# Greasy Helices on a Lysine-Edged Groove: A Minibinder Against a Cofactor Biosynthesis Protein

The site poses a mixed chemical problem. Two target helices present a shallow, mostly greasy surface of alanine, leucine, methionine and proline, with glycines that leave little side chain to grip. A lysine and a glutamine sit along one edge, and histidines lie nearby, both beside the site and in a long tail. A binder must bury enough hydrophobic surface to hold on, while giving the charged and polar edge something suitable to face.

The target is a dinitrogenase iron-molybdenum cofactor biosynthesis protein from an unclassified member of the Bacillota, and the sequence may be one domain of it. Every structure here is modelled, and every verdict on binding comes from a computed interface score, not from an experiment.

Target sequence: MKIAVASMQEEVSQHFGHCEKFKVFTIVDNAVTSVEEIINPAQHSHGQLPAMLMQYGVNIVIAGGIGTGAKQLLQKADILVYSGVNGNVEEAVHLYLSGKLVDANTDCGHHHGDDHNHGQHNGHHH

The binder is a 91-residue helical minibinder.

Starting binder sequence: SSPREYLKRLFIEVLREFIEEFRELRRKGNKEEQRELIDDMIEFIEDYGGLGNPERARKMIDALKRGDFDAFAALLADLDDDEFLDFFLKN

In the starting model, helix 1 of the binder lays L7 against target residues P50, A51, M54 and L73, and L10 against L73, K76 and A77. Binder residues E13 and E17 form salt bridges with target K76. From helix 2, Y48 covers target H46, G47, P50 and L73, while F44 rests on G69. This starting design is the first parent sequence.

## The outer edge of helix 2 and the target's histidine tail

Trial 1 makes one mutation, E to R at position 33, on helix 2 of the binder. Its predicted effect is neutral for binding, and the parent sequence stays. E33 only grazes target H121, and R33 has no lasting contact with the target. Elsewhere, binder F44 picks up target L73. Reversing a charge probably matters little where the side chain has so little to hold.

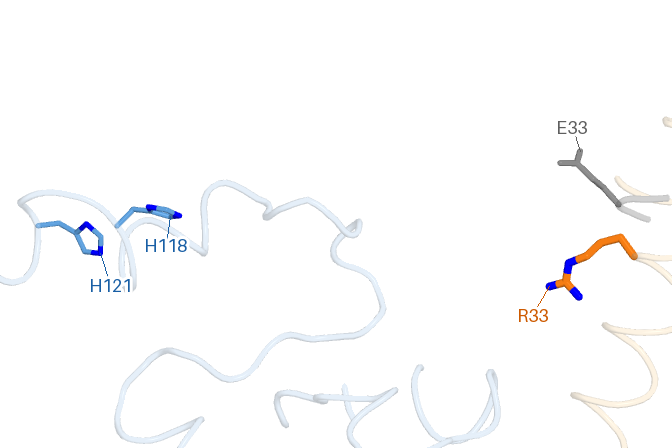
Close-up of E33R, with the old side chain in gray, the new one in orange and target residues H118 and H121 in blue. These views use one predicted model apiece and draw its polar contacts as dashes; a bond that most other predictions lack is treated as absent in the text.

Trial 2 changes N to H at position 30, in the loop before helix 2. For this variant, the interface with the target is predicted to bind no differently, so the parent sequence is kept. N30 brushes target H121, and H30 loses even that. The original contact is so light that its loss would be expected to cost little.

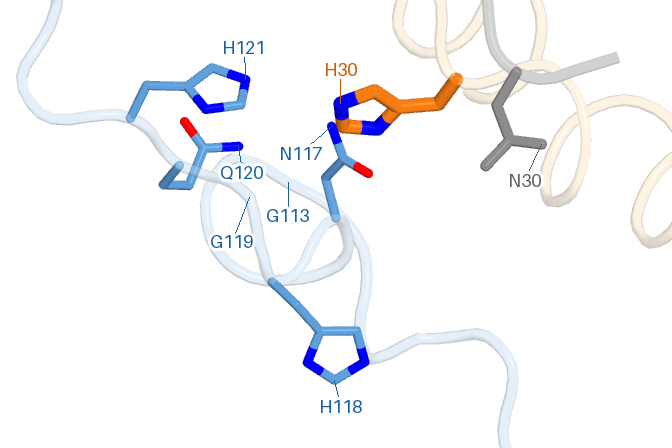
Close-up of N30H, with target residues G113, N117, H118, G119, Q120 and H121.

Trial 3 returns to position 33 with E to K. The predicted affinity is at parity with the parent sequence, which remains in place. As with arginine, the lysine gives up the glancing touch on target H121 and finds no stable partner. Acid or base, the side chain here seems too marginal for its charge to count.

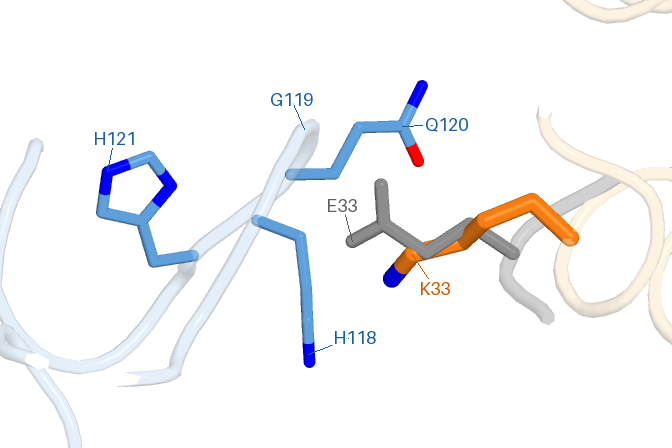
Close-up of E33K, with target residues H118, G119, Q120 and H121.

## From the binder's far end to the K76 edge

Trial 4 changes K to E at position 90, near the end of helix 4. With E90 in place, predicted binding rises, and the mutation is carried forward in a new parent sequence. Neither K90 nor E90 has a lasting contact with the target, though the modelled pose shifts. The contacts do not explain the gain.

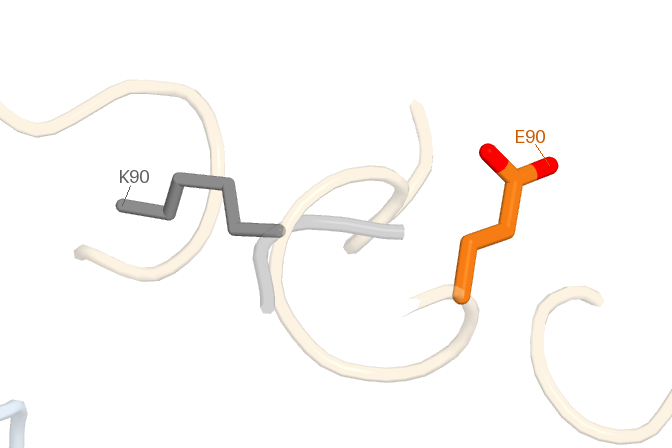
Close-up of K90E, with the old binder laid onto the new pose and no target residue close enough to be drawn.

Trial 5 changes E to K at position 17, on helix 1. The mutation is predicted to be strongly unfavorable for binding, and the parent sequence stays. E17 forms a salt bridge with target K76. With K17, the model no longer settles on a trustworthy arrangement, so its new contacts cannot be read. The likely problem is repulsion, since a positive charge now faces another.

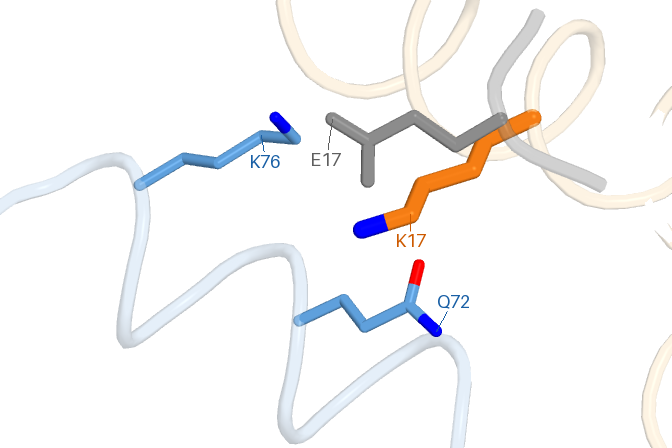
Close-up of E17K, with target residues Q72 and K76.

## The Y48 contact and the hydrophobic face of helix 1

Trial 6 changes Y to Q at position 48, on helix 2. The predicted effect is heavily unfavorable for binding, and the parent sequence is unchanged. Y48 lies across target H46, G47, P50 and A70, joining both target helices. With Q48, the model gives no dependable pose. Glutamine is smaller than tyrosine and has no aromatic ring, so it probably cannot cover this surface.

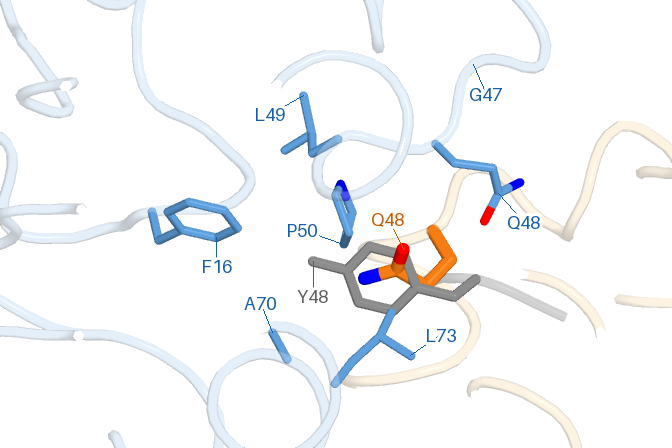
Close-up of Y48Q, with target residues F16, G47, Q48, L49, P50, A70 and L73.

Trial 7 combines four mutations: L to F at position 7, E to L at position 17, F to L at position 18 and E to Y at position 36. For this variant, the interface with the target is predicted to bind far worse, so none is adopted. In the parent sequence, L7 packs against target L73, E17 pairs with K76 and F18 rests on G69, while E36 has no lasting contact. The variant's pose is too uncertain to interpret. Losing the acid opposite K76 may contribute, but the four changes cannot be separated.

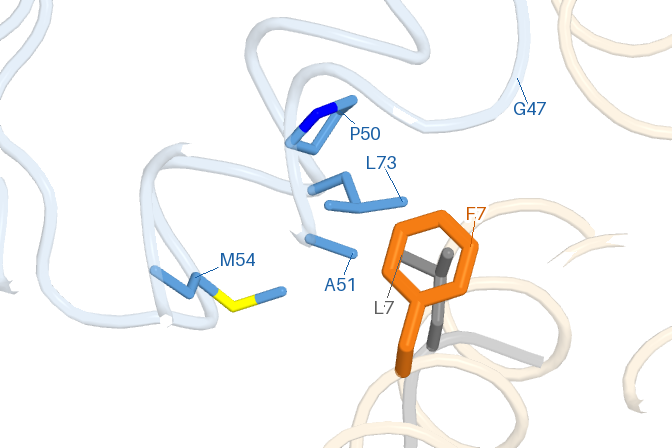
Close-up of L7F, with target residues G47, P50, A51, M54 and L73.

## The end of helix 2 and the surface around L73

Trial 8 changes G to E at position 50, near the end of helix 2. The model predicts a gain in affinity, and E50 joins the parent sequence. Neither the glycine nor the glutamate makes a lasting contact with the target in this comparison, although the pose shifts. The contacts leave the improvement unexplained.

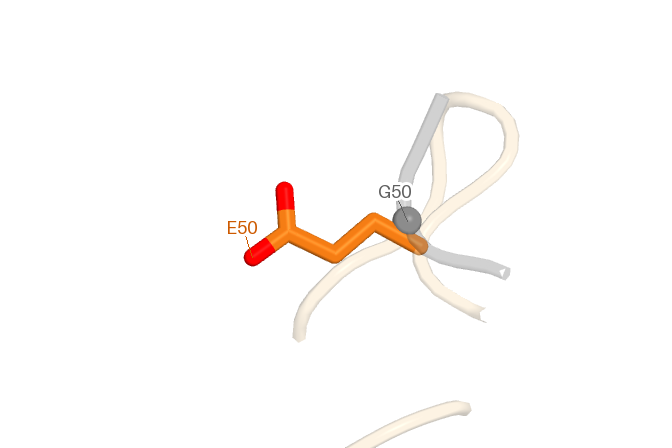
Close-up of G50E, with no target residue close enough to be drawn.

Trial 9 changes L to E at position 10, on helix 1. With E10 in place, predicted binding falls, and the parent sequence stays. L10 packs against target L73, K76 and A77, whereas E10 keeps only K76. Nearby, binder L7 gains A51, Y48 gains L73 and E50 forms a hydrogen bond with S45, while F18 loses T68. A charged side chain is probably a poor replacement for leucine beside L73 and A77, even with a lysine close by.

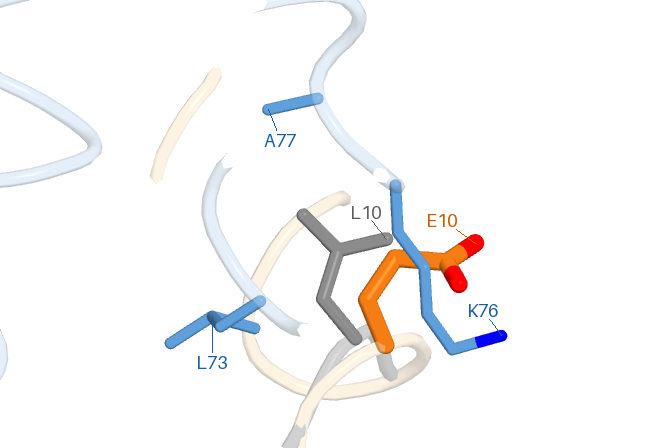
Close-up of L10E, with target residues L73, K76 and A77.

## The start of helix 1, against A51 and M54

Trial 10 pairs P to I at position 3, at the start of helix 1, with N to D at position 53, in the loop after helix 2. Together they are predicted to be favorable for binding, and both enter the parent sequence. P3 barely reaches target Q55, while I3 packs against A51, M54 and Q55. Position 53 has no lasting contact before or after. The pose also shifts: binder L7 gains A51, F44 gains A70, and L7 and L10 both lose L73. The added hydrophobic contact from I3 may help, but the pair was not tested separately.

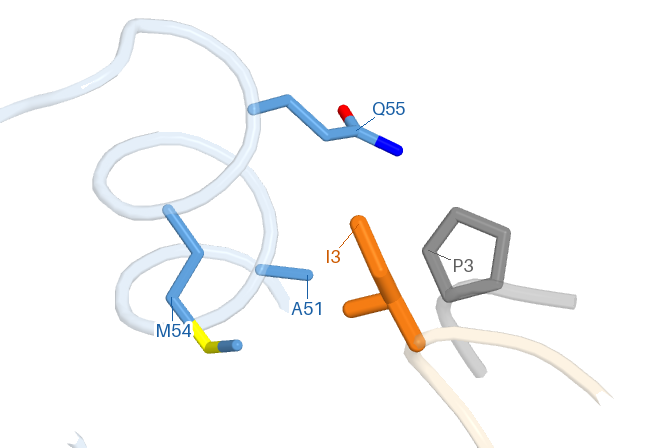
Close-up of P3I, with target residues A51, M54 and Q55.

Trial 11 changes L to G at position 7, on helix 1. The predicted effect is strongly unfavorable for binding, and the parent sequence is retained. L7 packs against target P50, A51 and M54, but G7 only skims G47, Q48 and A51. As the pose moves, binder I3 loses M54, L10 loses A77 and F44 loses A70. Glycine has no side chain to fill the space leucine occupied, which plausibly loosens the surrounding packing.

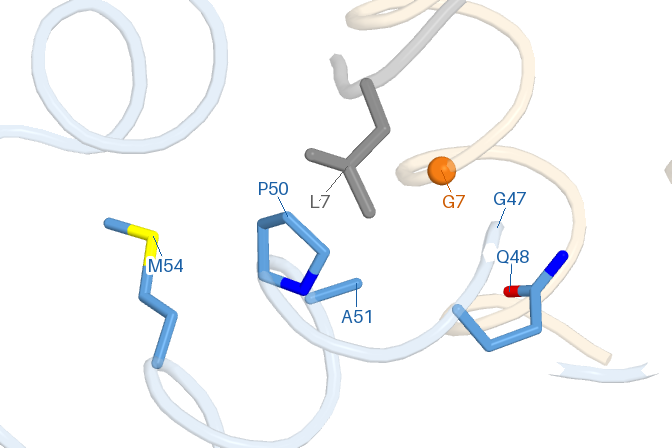
Close-up of L7G, with target residues G47, Q48, P50, A51 and M54.

Trial 12 tries L to S at the same position 7. For this variant, the interface with the target is predicted to bind worse, so the parent sequence again stays. S7 trades P50, A51 and M54 for the polar target residue Q48. The pose shifts, with binder I3 gaining M52 and Y6 gaining A51, but I3 loses M54, L10 loses A77 and F44 loses A70. Serine is probably too small and polar to replace leucine on this greasy patch.

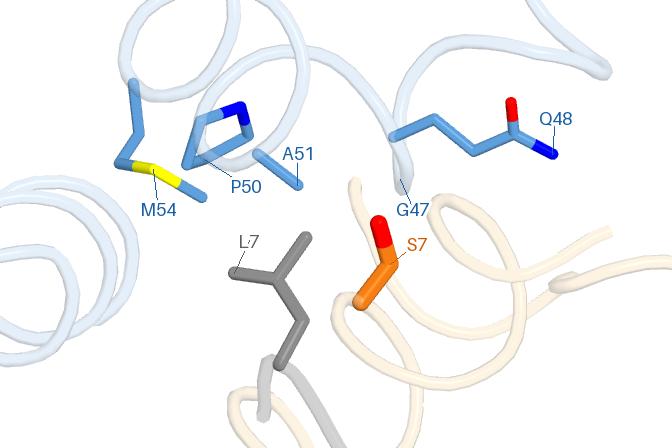
Close-up of L7S, with target residues G47, Q48, P50, A51 and M54.

## The Q72 and K76 edge, and the neighboring histidines

Trial 13 combines E to N at position 17 with E to D at position 21, both on helix 1. The predicted affinity is at parity, and the parent sequence keeps both glutamates. N17 gives up the salt bridge with target K76 but forms a hydrogen bond with Q72. D21 packs against H112 and hydrogen-bonds to it, where E21 had no lasting contact. The new polar contacts may offset the lost salt bridge.

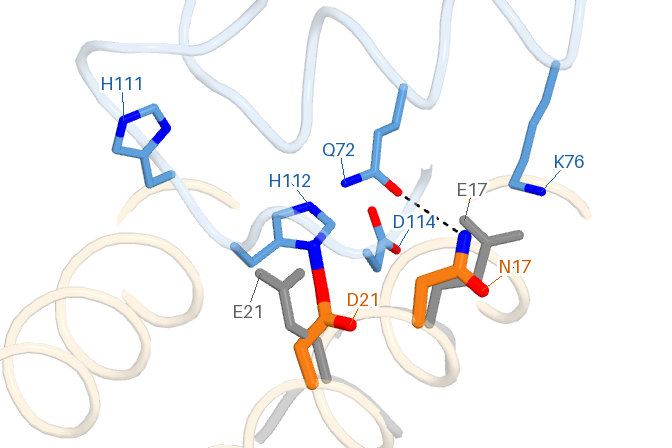
Close-up of E17N and E21D, with target residues Q72, K76, H111, H112 and D114.

Trial 14 combines R to M at position 4, E to N at position 17, I to A at position 19 and E to R at position 33. With all of them in place, predicted binding rises, and the whole set is carried into the parent sequence. M4 lightly touches target Q48 and A51, where R4 had no lasting contact. N17 swaps the K76 salt bridge for faint touches on Q72 and K76. Position 19 faces no target residue in either version, and position 33 only grazes G109 in both. These slight contacts do not account for the gain, and no single mutation can be credited.

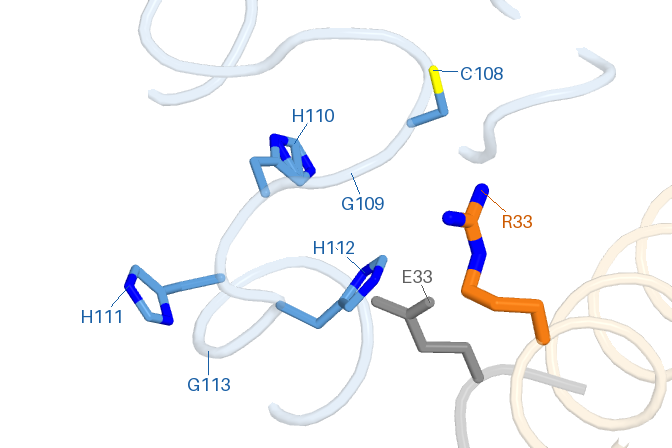
Close-up of E33R, with target residues C108, G109, H110, H111, H112 and G113.

## The patch from G47 across to G69

Trial 15 changes L to I at position 51, at the end of helix 2. The mutation is predicted to be neutral for binding, and L51 stays in the parent sequence. Both leucine and isoleucine pack against target G47. The two are similar in size and equally greasy, which fits the unchanged prediction.

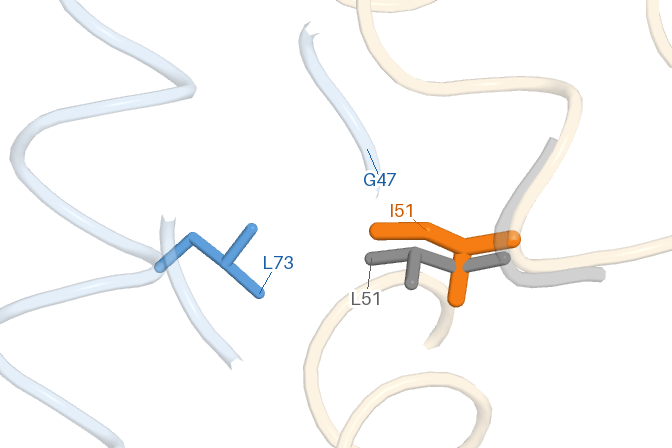
Close-up of L51I, with target residues G47 and L73.

Trial 16 changes F to N at position 11, on helix 1. The predicted effect is unfavorable for binding, and the parent sequence keeps F11. Both side chains only brush target L73, so direct contact at this position does not explain the loss. Elsewhere, binder L10 gains L73 and F18 gains T68, but Y48 loses L73 and L51 loses G47. Replacing a large aromatic residue with a small polar one may disturb how its neighbors pack.

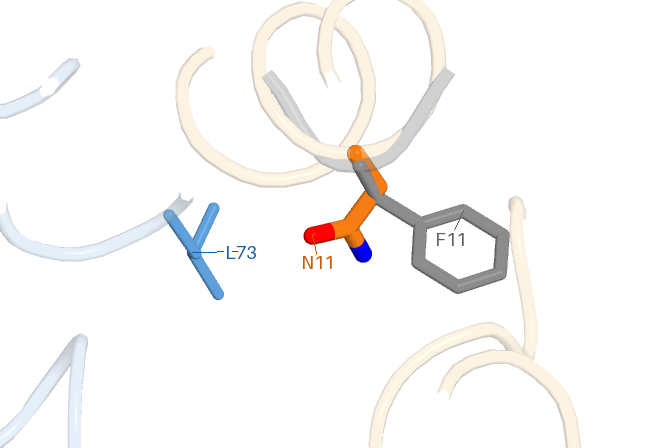
Close-up of F11N, with target residue L73.

Trial 17 combines M to F at position 4, F to Y at position 18, R to L at position 33 and F to Y at position 44. For this variant, the interface with the target is predicted to bind worse, and the parent sequence is kept. F4 and L33 lose the light touches made by M4 and R33. Y18 still packs on target G69 and adds a hydrogen bond to its backbone, while N17 gains one with Q72. Y44, however, keeps G69 but loses A70 and L73 as the pose shifts. That lost hydrophobic packing may outweigh the new hydrogen bonds, though the mutations were not tested apart.

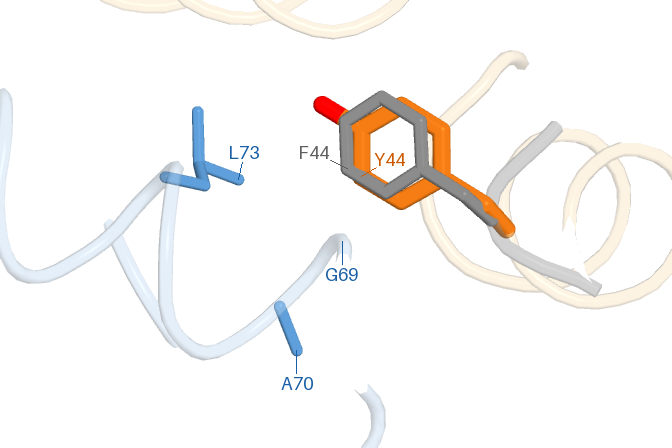
Close-up of F44Y, with target residues G69, A70 and L73.

Trial 18 combines I to Y at position 3, E to H at position 43, Y to K at position 48 and L to Y at position 51. The model predicts a large loss of affinity, and the parent sequence is unchanged. The residues replaced include I3, which packs against target A51, M54 and Q55; Y48, which covers H46, G47, P50, A70 and L73; and L51, which packs on G47. E43 has no lasting contact. No reliable pose emerges. Losing the aromatic ring at position 48 is a plausible contributor, but the set does not isolate it.

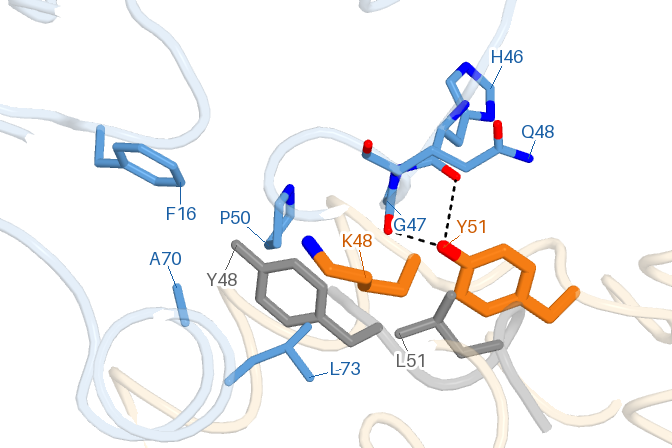
Close-up of Y48K and L51Y, with target residues F16, H46, G47, Q48, P50, A70 and L73.

## The outward side of helix 1

Trial 19 changes E to D at position 21, this time alone. With D21 in place, predicted binding stays level, and the parent sequence keeps E21. The aspartate packs against target H110, where the glutamate has no lasting contact. Both side chains are acidic, and the extra contact at the edge appears to add little.

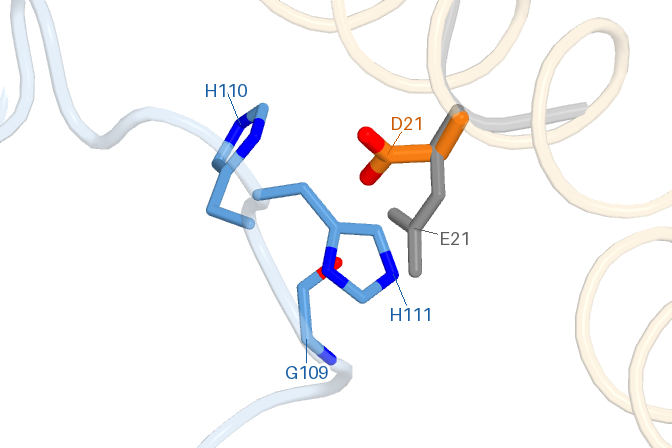
Close-up of E21D, with the old binder laid onto the new pose and target residues G109, H110 and H111.

## The assembled interface

The overall best is the design from trial 14, predicted to bind far better than the starting design. It carries P3I, R4M, E17N, I19A, E33R, G50E, N53D and K90E.

Final binder sequence: SSIMEYLKRLFIEVLRNFAEEFRELRRKGNKERQRELIDDMIEFIEDYGELGDPERARKMIDALKRGDFDAFAALLADLDDDEFLDFFLEN

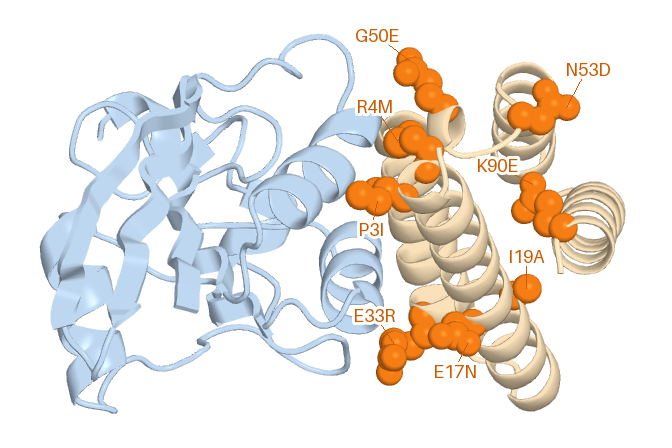
The whole final complex, with the target in pale blue, the binder in pale orange and the side chains that differ from the start as orange spheres.

## What this target wants from a binder

The predictions favor a greasy core with a carefully chosen polar rim. Position 7 needs a hydrophobic side chain with real volume against target P50, A51 and M54: serine is predicted to be worse than leucine there, and glycine far worse. Position 10 favors leucine over glutamate beside K76 and A77. Position 48 favors tyrosine, whose ring spans H46, G47, P50, A70 and L73; glutamine alone is predicted to be very costly. Position 51 accepts leucine or isoleucine against G47.

Isoleucine at position 3 and phenylalanine at position 44 fit the same greasy pattern, but their alternatives were tried only alongside other mutations, so the preference is tentative. Position 11 favors phenylalanine over asparagine, despite touching the target only lightly.

Facing K76, position 17 should avoid a positive charge. Glutamate and asparagine both appear workable, so a salt bridge there is not essential in the model. E13 still offers one, while Y6 hydrogen-bonds to the backbone of K76 and V14 packs beside it. Those three positions were never varied, so their importance remains untested.

At the rim, positions 21, 30 and 33 tolerate the single changes tried, and fleeting contacts with the histidine-rich tail seem a poor place to seek affinity. Glutamates at positions 50 and 90 are each predicted to help on their own, for reasons the contacts leave open, although E50 does hydrogen-bond to target S45 in the final model. The main things to avoid are polar or undersized side chains in the greasy core and a lysine set against K76.